# Reshaping a minibinder against a folate pathway kinase

A phenylalanine projects from a helix of the target, its aromatic ring at one side of a site built from helix, strand and loop. The target is 2-amino-4-hydroxy-6-hydroxymethyldihydropteridine diphosphokinase from Eubacteriales, an enzyme of folate synthesis. Every structure and outcome here reflects a computer model's view of the interface, and none is a laboratory measurement.

Target sequence: MKAEEAYIALGSNIGNRFENIQNAIKAISMIENTTVIKLSKIYETDPVGYVEQDKFLNMVVKIKTGLDPWALLERLQNIEIMLKRERTIRWGPRTIDLDILTYDDLVLNHPKLTIPHPEMLKRAFVLIPLRDIDPNIKFNGIGIDDYIKNCSDRHTVVLYKAFI

Starting binder, 66 residues: NKEEEKKKFVEFLIKILKLIKEGRFDEALEEIPKYLKELARSKDGGEKFLIVHGIKSVVEELKKKQ

The two are predicted to dock like this:
Amino acid sequence: MKAEEAYIALGSNIGNRFENIQNAIKAISMIENTTVIKLSKIYETDPVGYVEQDKFLNMVVKIKTGLDPWALLERLQNIEIMLKRERTIRWGPRTIDLDILTYDDLVLNHPKLTIPHPEMLKRAFVLIPLRDIDPNIKFNGIGIDDYIKNCSDRHTVVLYKAFI
Amino acid sequence: NKEEEKKKFVEFLIKILKLIKEGRFDEALEEIPKYLKELARSKDGGEKFLIVHGIKSVVEELKKKQ
Repeated sequence: MKAEEAYIALGSNIGNRFENIQNAIKAISMIENTTVIKLSKIYETDPVGYVEQDKFLNMVVKIKTGLDPWALLERLQNIEIMLKRERTIRWGPRTIDLDILTYDDLVLNHPKLTIPHPEMLKRAFVLIPLRDIDPNIKFNGIGIDDYIKNCSDRHTVVLYKAFI
Repeated sequence: NKEEEKKKFVEFLIKILKLIKEGRFDEALEEIPKYLKELARSKDGGEKFLIVHGIKSVVEELKKKQ
């Protein structure tokens, strides 16, 4: 069975954010037919427009998976639900956000799943960790450094933790 | 318990460091995934999982240059 490569964005701004990131990566690594290949550094970012919101921790991981994009989405959504239940918060924001950024060279335009992720090229908190893993990646023939340069949130992204 | 897991982590690091020093990168890359699976299932293994994954990346880079 042919394995496909995907980039997954992780974000957490509630509770123990670092622990939430750790638990999410472990859960992703346990998805069937799926291997975590590379980890970005972890970055901290200021929330935009809402001063009382806690800062996010953001990270990108590279996976190799035998799952199709819809099966992968379902597994990631199940992880988000599972981690929300562990914190016993019924009516709050998610403990962890997991987004599919890319899935090999697939272009998918569906209301429930758009690949590449429609907002990723405007978000330095996604692109900066993605650059850690794939500094030469291009979108529409344009390199990732050029996209980062034009992100309005570029200067709010601060290194939090590195694991190489 | 936590102390046994810490001992196991330290012993693993020493083992991998020895393999790296001896240029035995394929052996290290065989052992690292086994330990990553253990850490993924451990309640307290999350930070160790990230560290060991980082070591895997370093070993892969060293092998590529040799």

The phenylalanine is target F18. At the start, the binder's third helix lies against it and against target I25, S29 and F163, while binder H53 meets the strand carrying target V36, I37 and L39. Each design makes one or two replacements in the reference, meaning the best binder so far, and is compared with it.

## 1. R41L and L50Y

Binder R41, in the second helix, grazes target M30. Binder L50, in the third, rests against target F18, I25 and F163. The R41L/L50Y variant is predicted to lose much of its affinity.

No reliable bound arrangement emerges. Tyrosine may be too bulky for the leucine's place, although R41L could also contribute. The starting binder remains the reference.

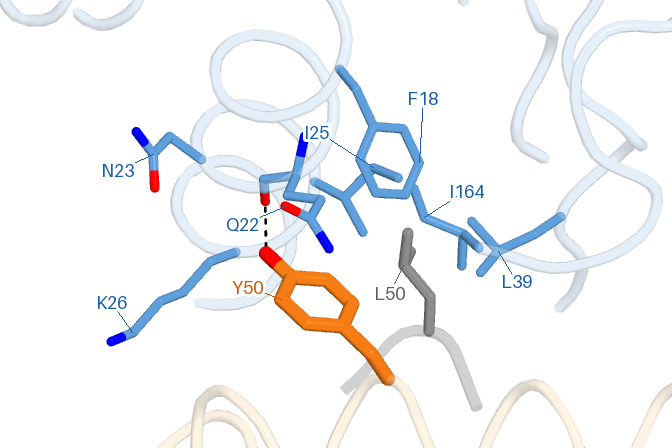
L50Y near target F18, I25 and L39, with the old side chain in gray, the new one in orange and target residues in blue. Dashes in these pictures mark polar contacts in a single prediction; the text counts only contacts that most of the models share.

## 2. F49Y and L50I

Binder F49 lies against target I25 and S29, next to L50 and its hydrophobic partners. In terms of binding, F49Y and L50I presumably make the binder superior to the reference.

Y49 keeps the old ring's contacts, and I50 adds target L39 to those of the leucine. Binder H53 now reaches target K38, and the backbones of binder K43 and E47 form hydrogen bonds to target K26 and Q22, respectively, while binder A40 eases off target M30. These conservative changes may seat the helix better, but neither can be credited alone. Both are carried forward.

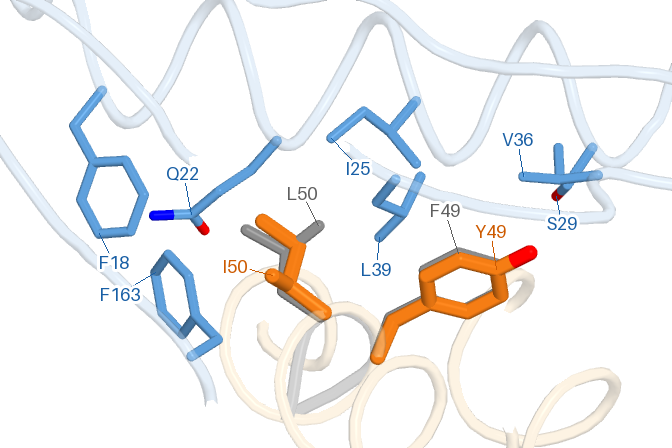
F49Y and L50I among target F18, I25, S29, L39 and F163.

## 3. A40D

Binder A40, in the second helix, now only skims target K26, S29 and M30. Relative to the reference, A40D greatly weakens the predicted association.

The model cannot place this variant with confidence. Even with a lysine nearby, a carboxylate pressed toward methionine may shed water without finding a partner, and aspartate also suits a helix less well than alanine. A40 stays.

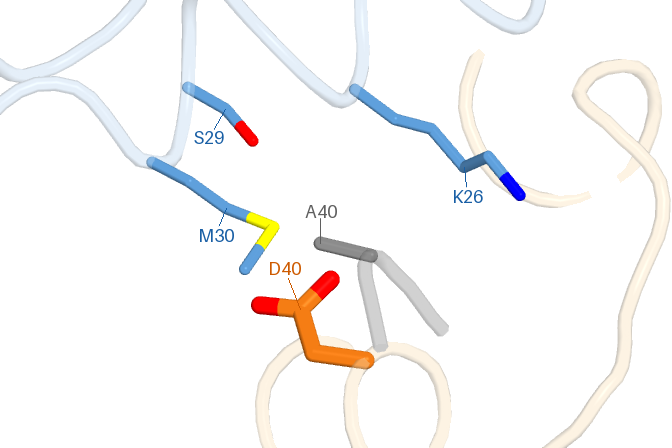
A40D, overlaid on the reference pose, beside target K26, S29 and M30.

## 4. I50Y

Binder I50 sits among target F18, I25, L39 and F163. With I50Y, modelled binding deteriorates sharply.

Again there is no dependable complex. Tyrosine is the only change this time, so it could by itself account for the result of design 1. The space probably fits a compact aliphatic side chain better than a long ring tipped with a hydroxyl. I50 is retained.

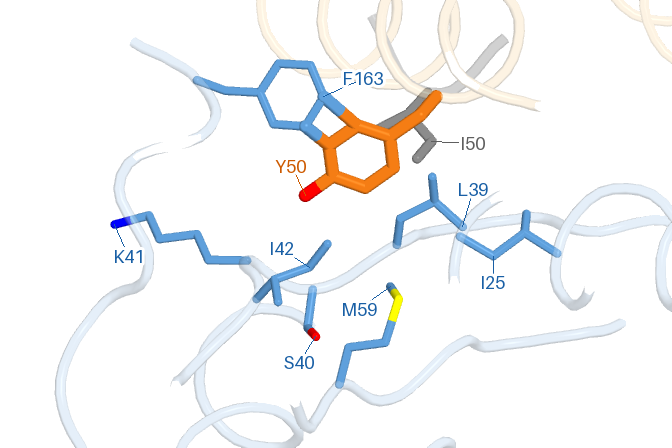
I50Y near target I25, L39, I42 and F163.

## 5. E47L

Consider E47L, early in the binder's third helix. The glutamate leans on target F18 and F163, and its backbone hydrogen-bonds to target Q22. The replacement raises the predicted affinity.

L47 keeps F18 and the backbone bond, although both this position and binder I51 lose touch with target F163. The gain therefore seems to come from better matched chemistry: leucine covers an aromatic ring without bringing a charge against it. E47L joins the reference.

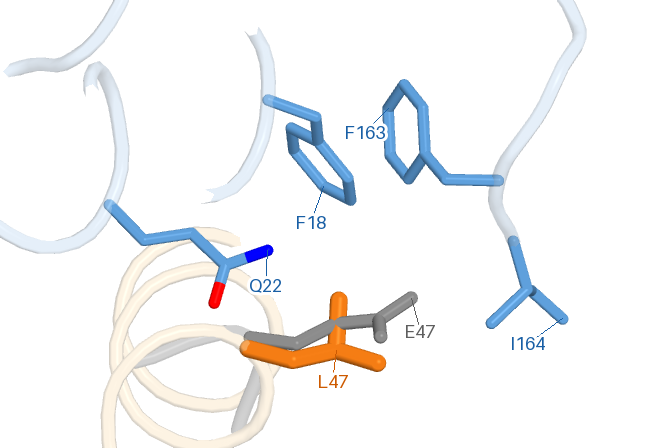
E47L with target F18, Q22 and F163.

## 6. S57E

Binder S57, farther along the third helix, has no lasting contact with the target. The S57E variant is expected to gain affinity.

The longer side chain lies against target K38 and hydrogen-bonds to the backbone of target L39. Glutamate plausibly has the reach to accept a bond from the strand's amide, and its negative charge should suit the neighboring lysine. This design becomes the reference.

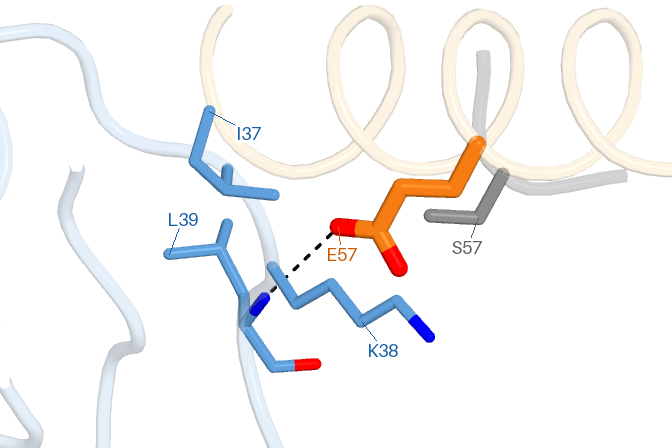
S57E alongside target I37, K38 and L39.

## 7. K43I and E57F

Binder K43, in the loop before the third helix, bonds through its backbone to target K26, while E57 engages target K38 and L39. Together, K43I and E57F presumably make the binder far inferior to the reference.

No convincing pose is found. Phenylalanine cannot supply the glutamate's hydrogen bond, a likely cause, though the loop replacement may share the blame. Neither is kept.

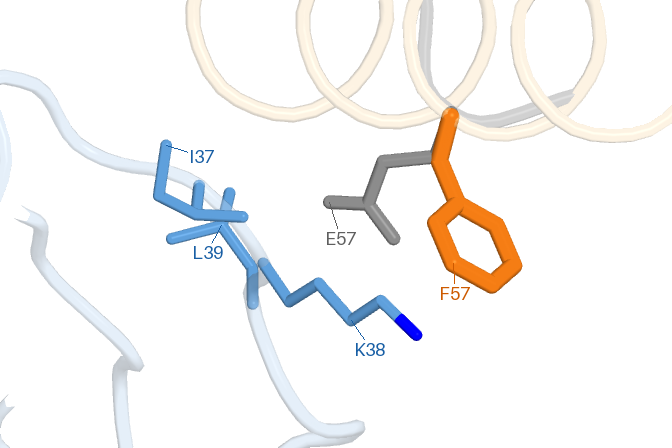
E57F, overlaid on the reference pose, near target I37, K38 and L39.

## 8. E57R and E61D

Binder E61 lies one turn beyond E57 and brushes target K38, the lysine that E57 rests on. E57R with E61D greatly weakens the computed association.

R57 only grazes target L39 and I133, and D61 makes no steady contact. Binder K56 gains a hydrogen bond to the backbone of target I37, but binder H53 loses its bond to target V36 and its contact with I37, and binder A40 is off target M30. A positive charge near K38 may displace the helix, though the effect of D61 cannot be separated out. The reference is unchanged.

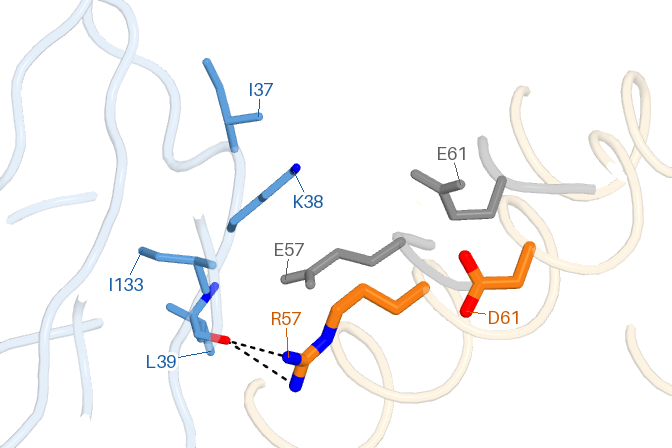
E57R and E61D with target I37, K38, L39 and I133.

## 9. E57T and E61S

The same two glutamates, one bonded to the target strand and one at the fringe of target K38, become small neutral residues. With E57T and E61S, predicted binding deteriorates, though less steeply than in the previous design.

Neither new side chain holds a contact. They are probably too short to reach the strand, and they remove negative charge near the lysine. Both glutamates stay.

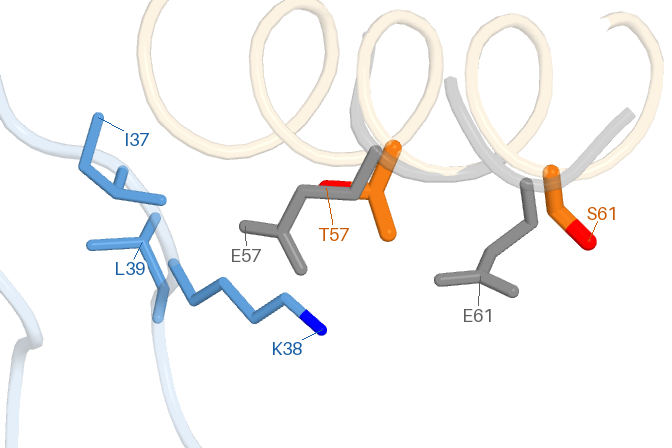
E57T and E61S opposite target I37, K38 and L39.

## 10. G46N

Consider G46N, at the start of the third helix, where the glycine passes lightly by target Q22 and K26. The predicted affinity is greatly lowered.

The binder no longer has a well-defined placement. Glycine may allow the close approach needed for the neighboring backbone hydrogen bonds, leaving no room for asparagine. G46 is kept.

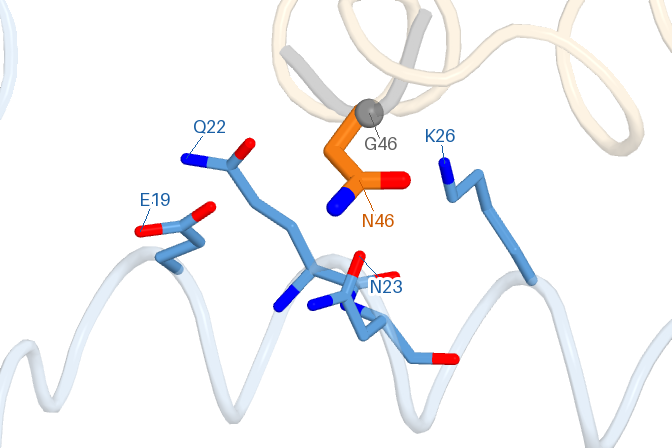
G46N, overlaid on the reference pose, facing target E19, Q22, N23 and K26.

## 11. L47A and Y49V

Binder L47 covers target F18, and binder Y49 lies across target I25 and S29. The L47A/Y49V variant is expected to lose a great deal of affinity.

The model settles on no trustworthy complex. Both replacements shrink a side chain, probably stripping away nonpolar contact, but their shares of the loss are unknown. Both are discarded.

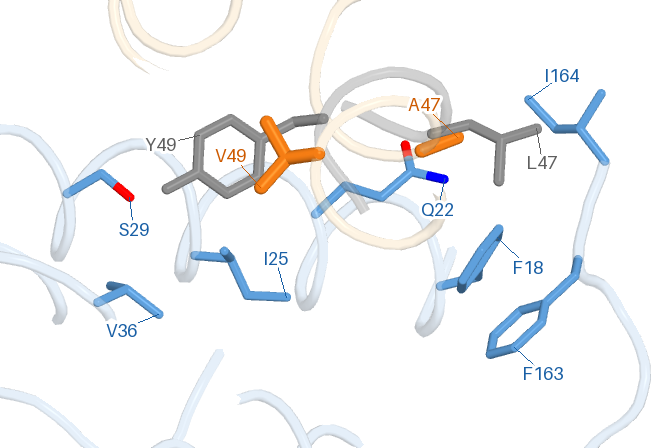
L47A and Y49V near target F18, Q22, I25 and S29.

## 12. E57I

Here binder E57, with its hold on target K38 and the L39 backbone, is replaced alone. E57I presumably leaves the binder far inferior to the reference in binding the target.

Isoleucine merely brushes target I37. The hydrophobic neighbors might seem inviting, but this position appears to reward a polar bond to the backbone, which isoleucine's side chain cannot make. E57 remains.

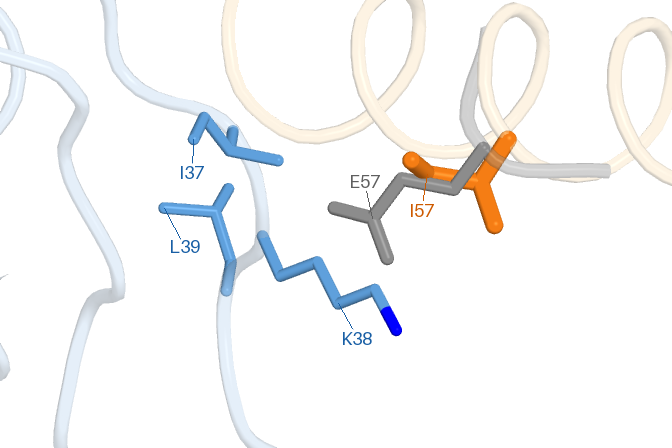
E57I next to target I37, K38 and L39.

## 13. K43P

Binder K43 hydrogen-bonds to target K26 through its main chain. K43P leaves the predicted association essentially unaltered.

P43 keeps that bond. Proline has no amide hydrogen but still offers a carbonyl, which suggests that the backbone does the work and that this loop tolerates a ring. With no clear gain, the reference keeps K43.

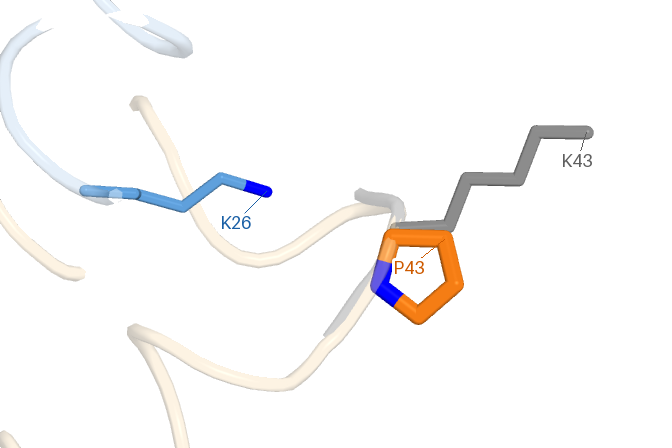
K43P beside target K26.

## 14. L39Y

The binder's own L39, in its second helix, has only glancing contact with target K26. With L39Y, computed binding deteriorates severely.

No credible pose results. The interface contacts do not explain this, though the larger ring might disturb packing within the binder. The leucine stays.

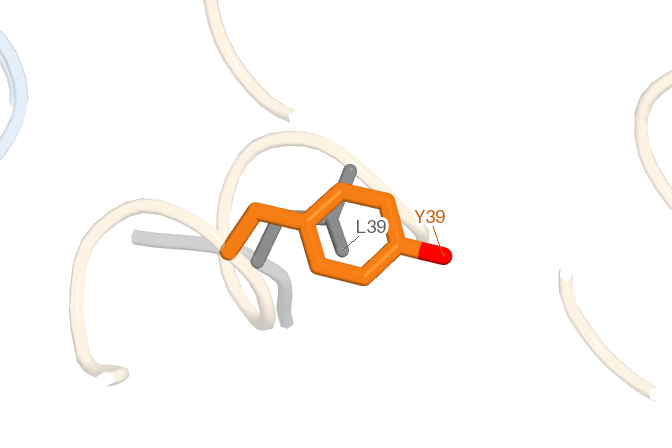
Binder L39Y, overlaid on the reference pose, with no target residue close enough to be drawn.

## 15. E57K

Consider E57K, which reverses the charge of the binder residue resting on target K38 and bonded to the target L39 backbone. The expected affinity is much lower.

The model finds no secure placement. Lysine is long enough, but it cannot accept the hydrogen bond and probably repels K38. This agrees with the arginine in design 8, now without a second replacement. E57 is retained.

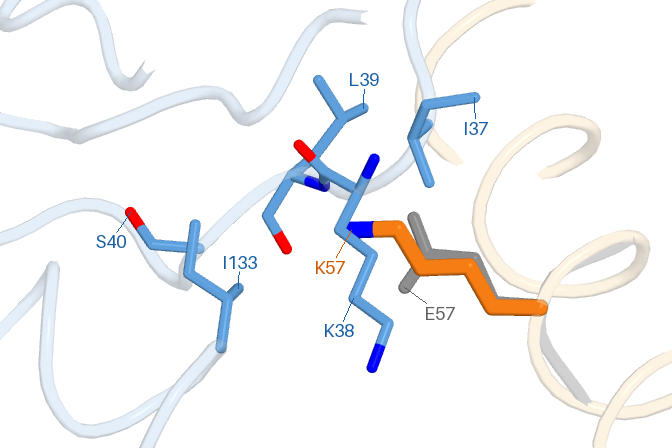
E57K, overlaid on the reference pose, near target I37, K38 and L39.

## 16. I50G

In the current reference, binder I50 nestles against target F18, I25 and L39. The I50G variant is predicted to lose much of its affinity.

Its position on the target becomes uncertain. Glycine likely leaves a hydrophobic cavity and loosens the helix, so too little side chain seems as costly here as too much. I50 stays.

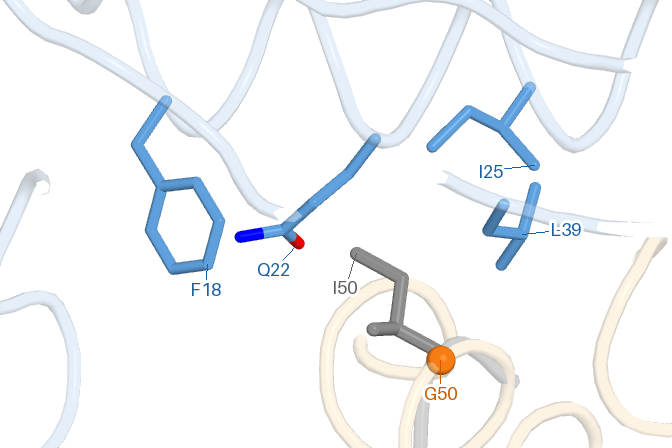
I50G, overlaid on the reference pose, amid target F18, Q22, I25 and L39.

## 17. K43E and I50Q

Binder K43 supplies its backbone bond to target K26, and I50 fills the space between target F18, I25 and L39. K43E and I50Q presumably make this a far weaker binder than the reference.

No reliable complex is obtained. Since position 43 tolerates proline, the likelier cause is glutamine's polar amide in a hydrophobic space, although K43E is never tested alone. Neither replacement is adopted.

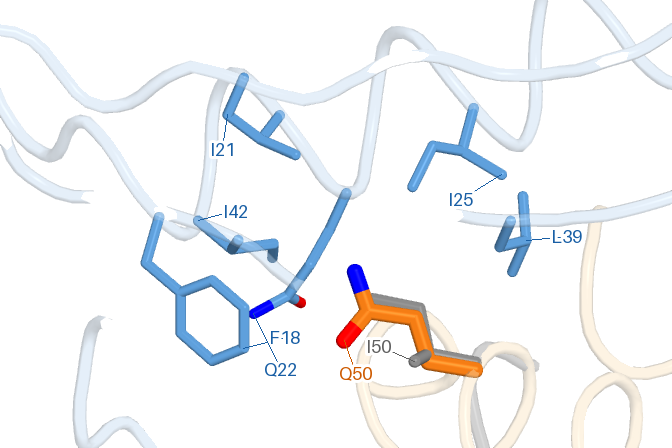
I50Q, overlaid on the reference pose, among target F18, I21, I25 and L39.

## What the target wants

The best binder is design 6, which carries E47L, F49Y, L50I and S57E. It is predicted to bind far better than the start, with a confidently modelled interface.

Final sequence: NKEEEKKKFVEFLIKILKLIKEGRFDEALEEIPKYLKELARSKDGGLKYIIVHGIKEVVEELKKKQ

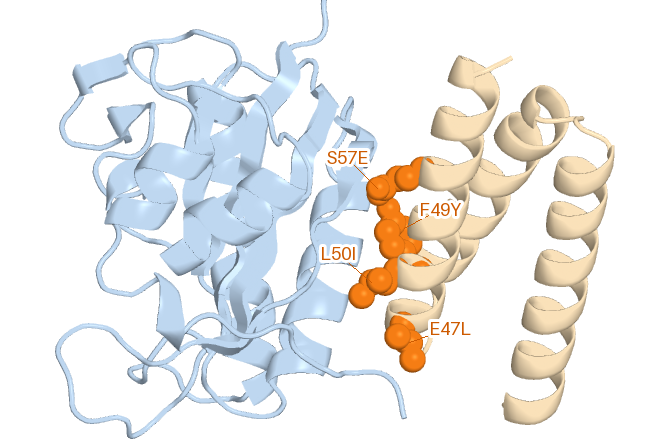
The whole final complex, with the target in pale blue, the binder in pale orange and side chains that differ from the start as orange spheres.

The predictions favor a hydrophobic core on the binder's third helix: leucine at 47 over target F18, an aromatic ring at 49 across target I25 and S29, and a medium aliphatic residue at 50 against target F18, I25 and L39. They disfavor tyrosine or glycine at 50, probably glutamine too, and shrinking 47 and 49 together.

Along the target strand, they favor glutamate at binder 57, resting on target K38 and bonded to the L39 backbone. Positive or hydrophobic replacements there fare much worse, and short polar residues do not reach. Binder H53, never replaced, bonds to the backbone of target V36 and contacts V36 through L39.

At the other edge, the backbones of binder 42, 43 and 47 hydrogen-bond to target K26 and Q22. Here the predictions favor keeping G46, A40 (which meets target M30 in the final model) and the binder's L39. All three touch the target only lightly when tested, yet none tolerates the larger residue tried in its place.